# Mutations in a nanobody modelled against a marine sediment phosphatase-domain protein

Target, a tyrosine-specific protein phosphatase domain-containing protein from a marine sediment metagenome: MPRKSEPFTWIIKGKLAASWWPDIPILETYKKEGISVIINCSEFNNRKDVQDIFKYYHINVADYGLPTDKQIGYFLTICEKHGLNDEAIVVHCVAGCGRTGQFVVAWGAKNGYILKIWTP

Starting nanobody (VHH, numbered sequentially along its 118 residues): QVQLQESGGGLVQAGGSLRLSCAGSGRTDDIVEMAWFRQAPGKEREFVSSILLFDDVAVYRDSVKGRFTIARDNAANAVYLQMNSLKPEDTAVYYCAARDYLYLRYYWGQGTQVTVSS

Predicted structure:
């Protein structure tokens, strides 16, 4: 479900954040908030804009598409490995809640969180 | 099922190097990560390094960063762990592990002993 106004939101502070496609102000928010890792779940690749500062993963899910089980497995593995080093992660797509939301829900289920912002 | 075969362990003096190799066979299409873990006597098995197979991104335990390098060998369908500047604290049985995407479960090799003498 689309959300109008939150370009960056912590799902669990210090662990996982969700974001719109990052322009320069949003990237400065990533730096300020201590984000080390970006997971881009859109069909567009922004590696060139961010790779000098952030560890970067691209999981290409088409607009209006759902992530595959393999894409969800990759996402969860990335989150686990960087979590071992206490590295905070942001997941983003282009505009919003859809594809990003699917990954956030999967993360919550895997890690035993009740994600009221994204589920109820 | 995936089967894993490790090699390259042995005895080396502190400051030395070893290269561990792990070849995977069987159902490798379902694998999202290849990893190295280690276990010293009386301790729990601990993560050392992994490579994420989607885009070959490497992840390291902080204590081995800069000394160990994980890489995939495209020609041999294998991963290896180059271990430099070895310390006695690196002494352990090193296990290769592969993780499938569906259950996120590790399949384990038999392990190879690495012993670093002071």
């Amino acid at each position: 479900m689309p959300r109008k106004s939150e370009p960056f939101t912590w799902i669990i502070k210090g662990k996982l954040a969700a974001s719109w496609w990052p322009d320069i102000p949003i990237l400065e928010t990533y730096k300020k908030e201590g984000i080390s890792v970006i997971i881009n779940c859109s069909e567009f690749n922004n590696r060139k804009d961010v790779q000098d500062i952030f560890k970067y993963y691209h999981i290409n899910v088409a607009d209006y598409g759902l992530p595959t089980d393999k894409q969800i497995g990759y996402f969860l593995t990335i989150c686990e490995k960087h979590g071992l080093n206490d590295e905070a992660i942001v997941v983003h797509c282009v505009a919003g809640c859809g594809r990003t939301g699917q990954f956030v829900v999967a993360w919550g289920a895997k890690n035993g969180y009740i994600l009221k912002i994204w589920t109820p | 099922q995936v089967q894993l075969q490790e090699s390259g362990g042995g005895l080396v003096q502190a400051g030395g190097s070893l290269r561990l190799s792990c070849a995977g066979s069987g159902r490798t299409d379902d694998i999202v990560e290849m990893a190295w873990f280690r276990q010293a006597p009386g301790k729990e098995r601990e993560f050392v390094s992994s490579i994420l197979l989607f885009d070959d991104v490497a992840v390291y335990r902080d204590s081995v960063k800069g000394r160990f390098t994980i890489a995939r060998d495209n020609a041999a369908n294998a991963v290896y762990l180059q271990m430099n500047s070895l310390k006695p604290e690196d002494t352990a049985v090193y296990y290769c592990a592969a993780r499938d995407y569906l259950y996120l479960r590790y399949y384990w090799g038999q392990g190879t002993q690495v012993t670093v003498s002071s």

The site covered a helical stretch of the target from Asp69 to Asn85, with helical Lys110 and a strand around Tyr57 alongside. It mixed charged residues (Lys70, Glu80, Lys81) with aromatic and aliphatic ones (Tyr57, Tyr74, Leu84), and met all three CDRs and part of the framework. All structures and outcomes here were computed, not measured.

## Round 1: V32N/F54L/V59Q/R99T

In our computational screen, V32N/F54L/V59Q/R99T was predicted to weaken binding. Binder Val32, Phe54 and Val59 had between them packed against target Lys70, Tyr74 and Lys81, and binder Arg99 had formed a salt bridge with target Glu80. The mutant could not be placed reliably, so lost packing and charge pairing were only plausible causes. The starting design remained the current lead.

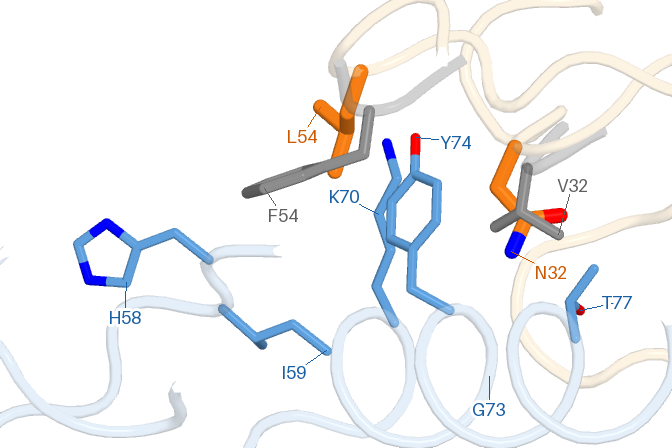
F54L and V32N overlaid on the earlier pose near target Lys70 and Tyr74, with old side chains gray, new ones orange and target residues blue. Only one of the repeated predictions is pictured each time, with dashes for its possible hydrogen bonds; the text goes by what most predictions agree on, which may be fewer bonds.

## Round 2: D29W/V32F/D55I/R99N

D29W/V32F/D55I/R99N seemed to diminish predicted affinity. In CDR1, the Asp29 backbone and Val32 had both contacted target Lys70. No dependable pose emerged: the new rings may have crowded that region, or binder Asn99 may have failed to replace the salt bridge.

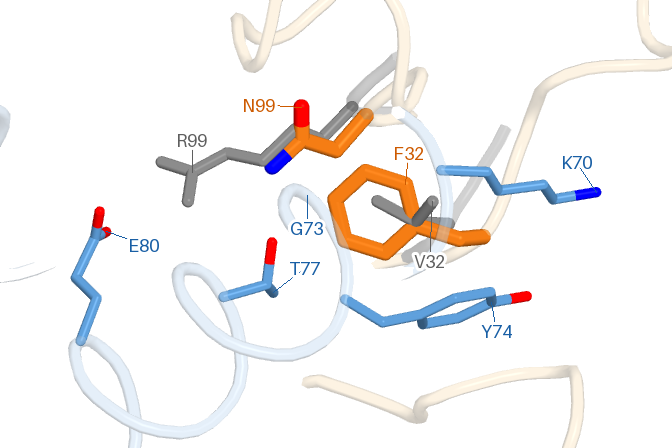
V32F and R99N overlaid on the earlier pose near target Lys70, Tyr74 and Glu80.

## Round 3: Y101K

Relative to the current lead, Y101K made the modelled interaction weaker. Tyr101 of CDR3 had rested against target Asp69 and Lys70. The new contacts were uncertain, but lysine lacks a flat packing surface and may have been repelled by target Lys70.

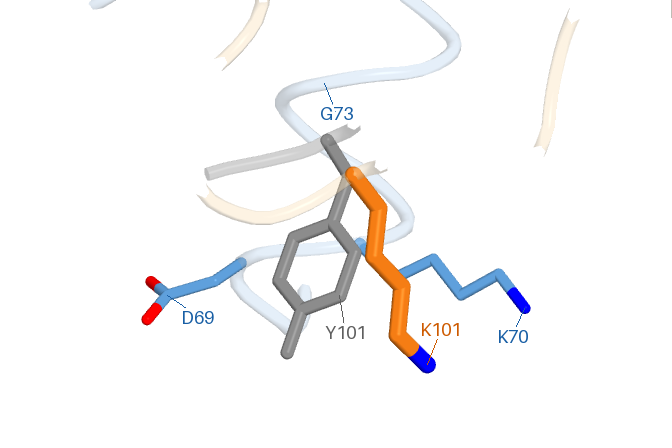
Y101K overlaid on the earlier pose beside target Asp69, Lys70 and Gly73.

## Round 4: L104H

The L104H mutant looked like a step backward in the predictions. Leu104 of CDR3 had lain against target Gly73, Leu76 and Lys110. The more polar histidine probably suited this patch less well, though no reliable pose confirmed that.

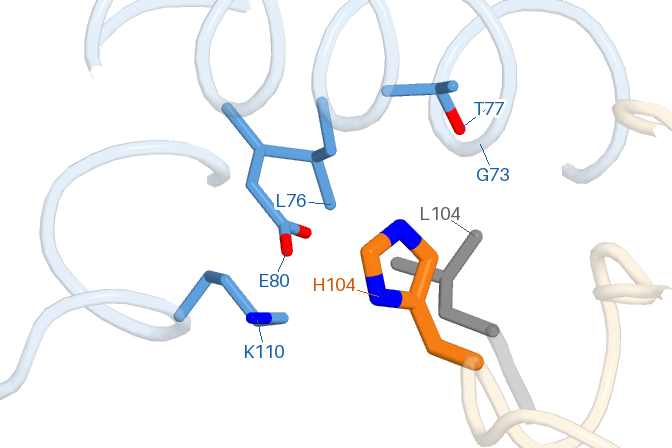
L104H with target Gly73, Leu76 and Lys110.

## Round 5: L52I/D55Y/Y101L/L104N

In the screen, L52I/D55Y/Y101L/L104N was predicted to weaken binding. It altered CDR2 Leu52, which had touched target Tyr57, and peripheral binder Asp55, along with both CDR3 packing residues just described. The mutant's placement was unclear, and no single mutation could be blamed.

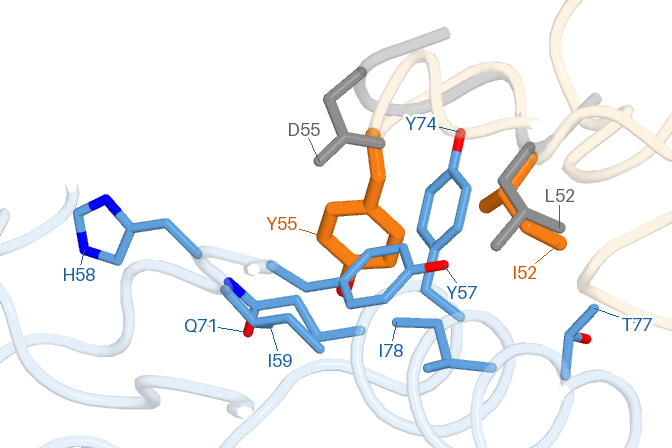
D55Y and L52I overlaid on the earlier pose near target Tyr57, Tyr74 and Ile78.

## Round 6: S50W/D55W/V57I/Y101R

S50W/D55W/V57I/Y101R appeared to lower computed affinity. In CDR2, Ser50 and Asp55 had only grazed the target, while Val57 had packed against target Tyr57. Without a trustworthy pose, added bulk in this loop could not be separated from loss of the binder's Tyr101 ring.

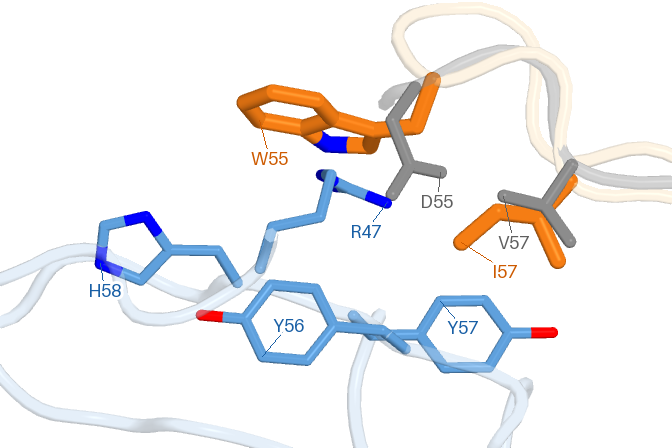
D55W and V57I overlaid on the earlier pose near target Arg47, Tyr56, Tyr57 and His58.

## Round 7: R99S

Compared with the current lead, R99S made the predicted interaction weaker. Arg99 of CDR3 had paired with target Glu80 while sitting near the like charge of target Lys81. The new geometry was unresolved, but the result suggested that the salt bridge outweighed that repulsion.

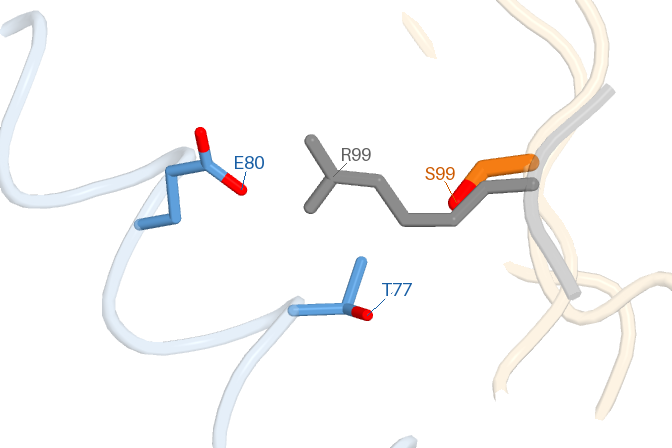
R99S with target Thr77 and Glu80.

## Round 8: R99F

As modelled, the R99F mutant looked like a setback. Phenylalanine kept a large side chain but could not form the salt bridge to target Glu80, and no convincing pose was found. Together with R99S, this suggested that size could not substitute for charge.

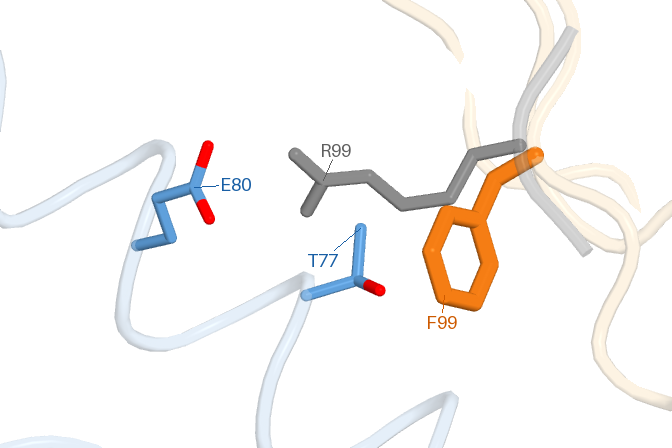
R99F overlaid on the earlier pose beside target Thr77 and Glu80.

## Round 9: E33G/S50G/L52P/D55N

Our screen predicted weaker binding for E33G/S50G/L52P/D55N. Glu33 of CDR1 had packed against target Thr77 and formed a salt bridge with target Lys81. Glycine removed that side chain, and the new glycines and proline may also have disturbed the backbone, although the mutant's contacts could not be established.

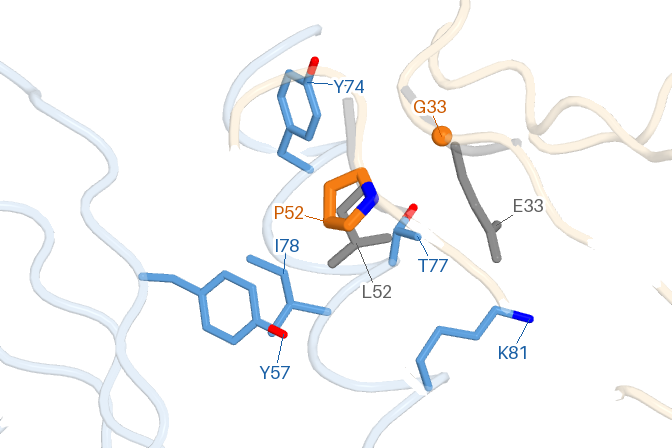
L52P and E33G overlaid on the earlier pose near target Tyr57, Thr77 and Lys81.

## Round 10: L53M

L53M seemed to leave predicted affinity about intact. Neither leucine nor methionine at this CDR2 position made a consistent target contact, which probably explained the tolerance. The starting design was still the current lead.

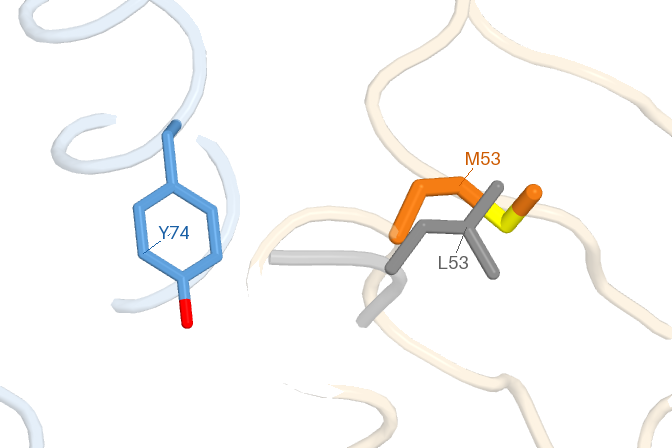
L53M with target Tyr74.

## Round 11: V32I/D55F/V57T/R99K

Relative to the current lead, V32I/D55F/V57T/R99K made the predicted interaction far stronger, and all four mutations were carried forward. Where binder Asp55 had only brushed the surface, Phe55 packed against target Tyr57, Tyr74 and Ile78, a hydrophobic patch suited to an aromatic ring. Binder Ile32 added a contact with target Gly73, and binder Thr57 stayed against target Tyr57. Binder Lys99 kept the salt bridge to target Glu80 and gained a hydrogen bond to target Thr77.

Elsewhere, binder Leu52 reached target Thr77, and the binder's Asp62 backbone hydrogen-bonded to target Asn85. Binder Asp29 lost its bond to target Lys70, and binder Leu104 lost contact with target Leu76 and Lys110. The new aromatic packing was a plausible contributor, but no mutation was isolated.

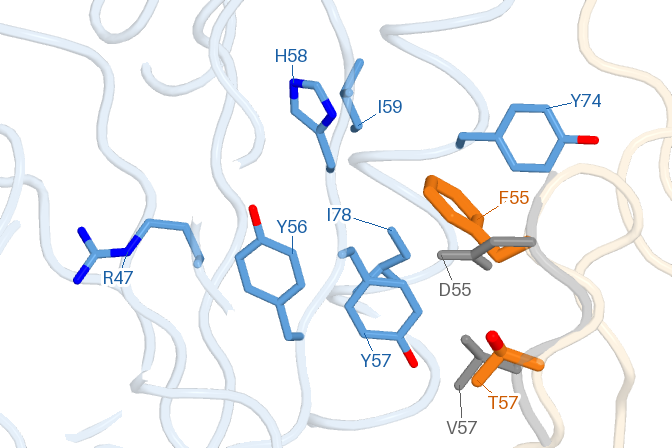
D55F and V57T with target Tyr57, Tyr74 and Ile78.

## Round 12: F55Y

The F55Y mutant looked about even with the current lead in the predictions, so Phe55 was retained. Binder Tyr55 still packed against target Tyr57 and Tyr74. It gained packing with target His58 and a hydrogen bond to that residue's backbone, but lost target Ile78, changes that may have offset each other.

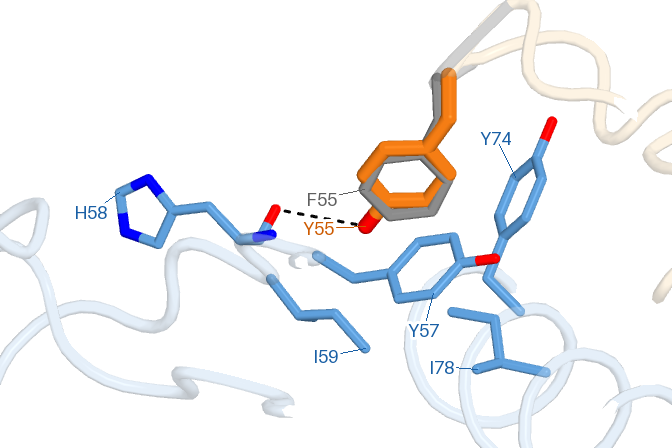
F55Y with target Tyr57, His58, Tyr74 and Ile78.

## Round 13: L53F/F54I/F55L/K99R

In the screen, L53F/F54I/F55L/K99R was predicted to weaken binding, and it was not kept. Binder Leu55 left the hydrophobic patch and only skimmed target Tyr56. Binder Ile54 packed against target Tyr57 and Tyr74 but lacked the backbone hydrogen bond that Phe54 had made to the latter.

Binder Phe53 gained packing with target Tyr74, and binder Arg99 matched the contacts of Lys99. Binder Leu52 shifted from target Thr77 to Ile78, and binder Leu104 regained target Leu76. The losses at binder positions 54 and 55 were the likeliest causes, though neither was tested alone.

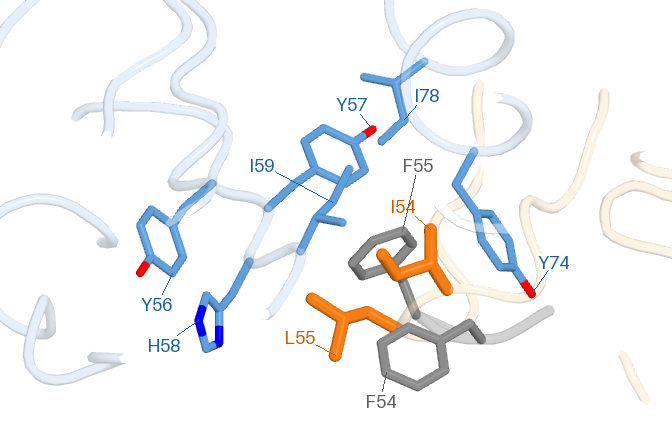
F54I and F55L with target Tyr56, Tyr57, Tyr74 and Ile78.

## Round 14: E33M

E33M seemed to diminish predicted affinity sharply. In the current lead, Glu33 still touched target Thr77 and paired with target Lys81. Methionine offered length without charge, so the missing salt bridge was a likely cause, although the mutant had no reliable pose.

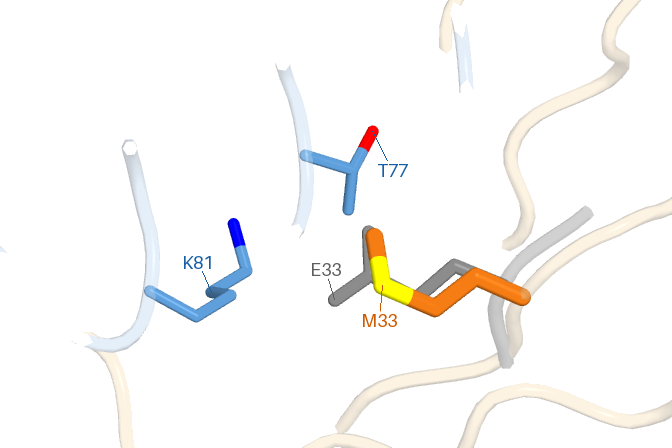
E33M overlaid on the earlier pose beside target Thr77 and Lys81.

## Round 15: Y101R

Against the current lead, Y101R made the computed interaction far weaker. It removed the ring that had packed against target Asp69 and Lys70, and the new contacts were undetermined. As with Y101K, a flexible cation appeared to be a poor substitute despite the nearby aspartate.

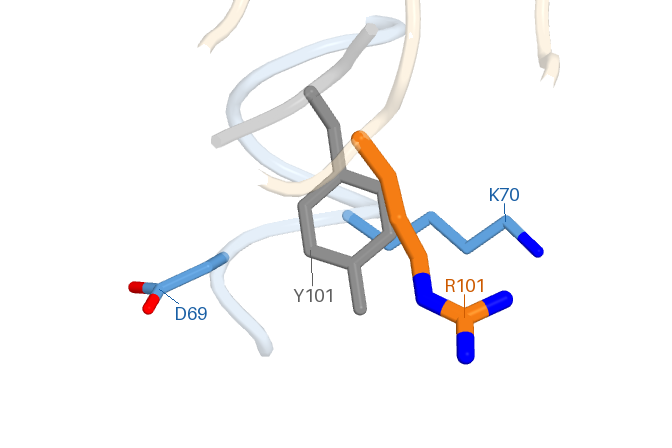
Y101R overlaid on the earlier pose beside target Asp69 and Lys70.

## Round 16: E33Q

The E33Q mutant looked like a large step backward in predicted binding, and the current lead stood. Glutamine closely matches glutamate in shape and can still form hydrogen bonds, yet no credible pose emerged. This pointed to the negative charge facing target Lys81 as the important feature.

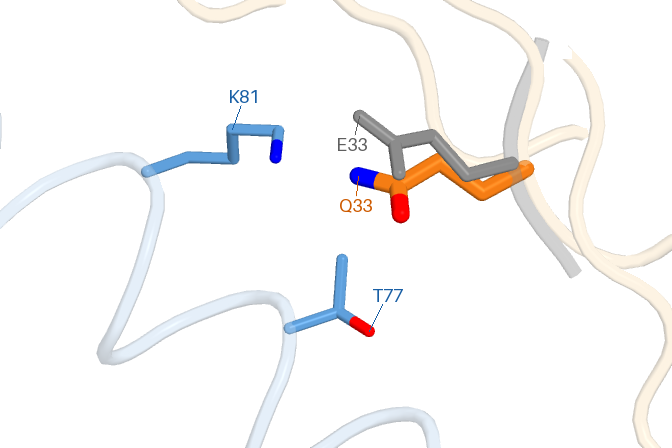
E33Q overlaid on the earlier pose beside target Thr77 and Lys81.

## Round 17: T57S

In our computational screen, T57S was predicted to strengthen binding, and it was carried forward. Thr57 of CDR2 had packed against target Tyr57, whereas Ser57 instead hydrogen-bonded to target Lys55. Removing the methyl group may have freed the hydroxyl to reach the lysine.

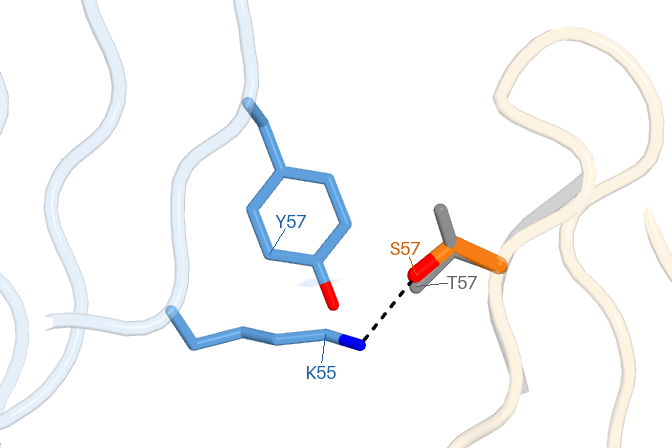
T57S with target Lys55 and Tyr57.

## Final design: V32I/D55F/V57S/R99K

The best design overall was: QVQLQESGGGLVQAGGSLRLSCAGSGRTDDIIEMAWFRQAPGKEREFVSSILLFFDSAVYRDSVKGRFTIARDNAANAVYLQMNSLKPEDTAVYYCAAKDYLYLRYYWGQGTQVTVSS

It was predicted to bind far better than the starting nanobody, with moderate confidence in the modelled interface. Its framework also contributed: Phe47 and Arg61 contacted target Leu84, binder Tyr60 and Asp62 hydrogen-bonded to target Asn85, and binder Lys65 formed a salt bridge with target Glu87.

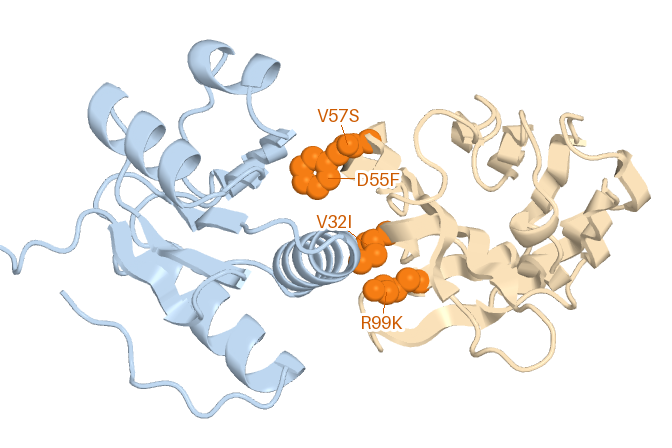
The final complex, with the target pale blue, the binder pale orange and the V32I/D55F/V57S/R99K side chains as orange spheres.

## What this target wants from a binder

The predictions favored complementary charges against the helix: binder Glu33 facing target Lys81, and lysine or arginine at binder position 99 facing target Glu80. They also favored aromatic packing, with binder Tyr101 against target Asp69 and Lys70, and phenylalanine or tyrosine at binder position 55 against target Tyr57 and Tyr74. At binder position 57, a small serine able to reach target Lys55 was preferred to threonine. Binder Ile32, Leu52, Phe54 and Leu104 supplied the surrounding nonpolar contacts, though only Leu104 was tested alone.

The predictions argued against neutral residues at binder positions 33 and 99, a positive charge at 101 and histidine at 104. Replacing the rings at binder positions 54 and 55 with aliphatic side chains also appeared unfavorable, on the weaker evidence of combined mutations.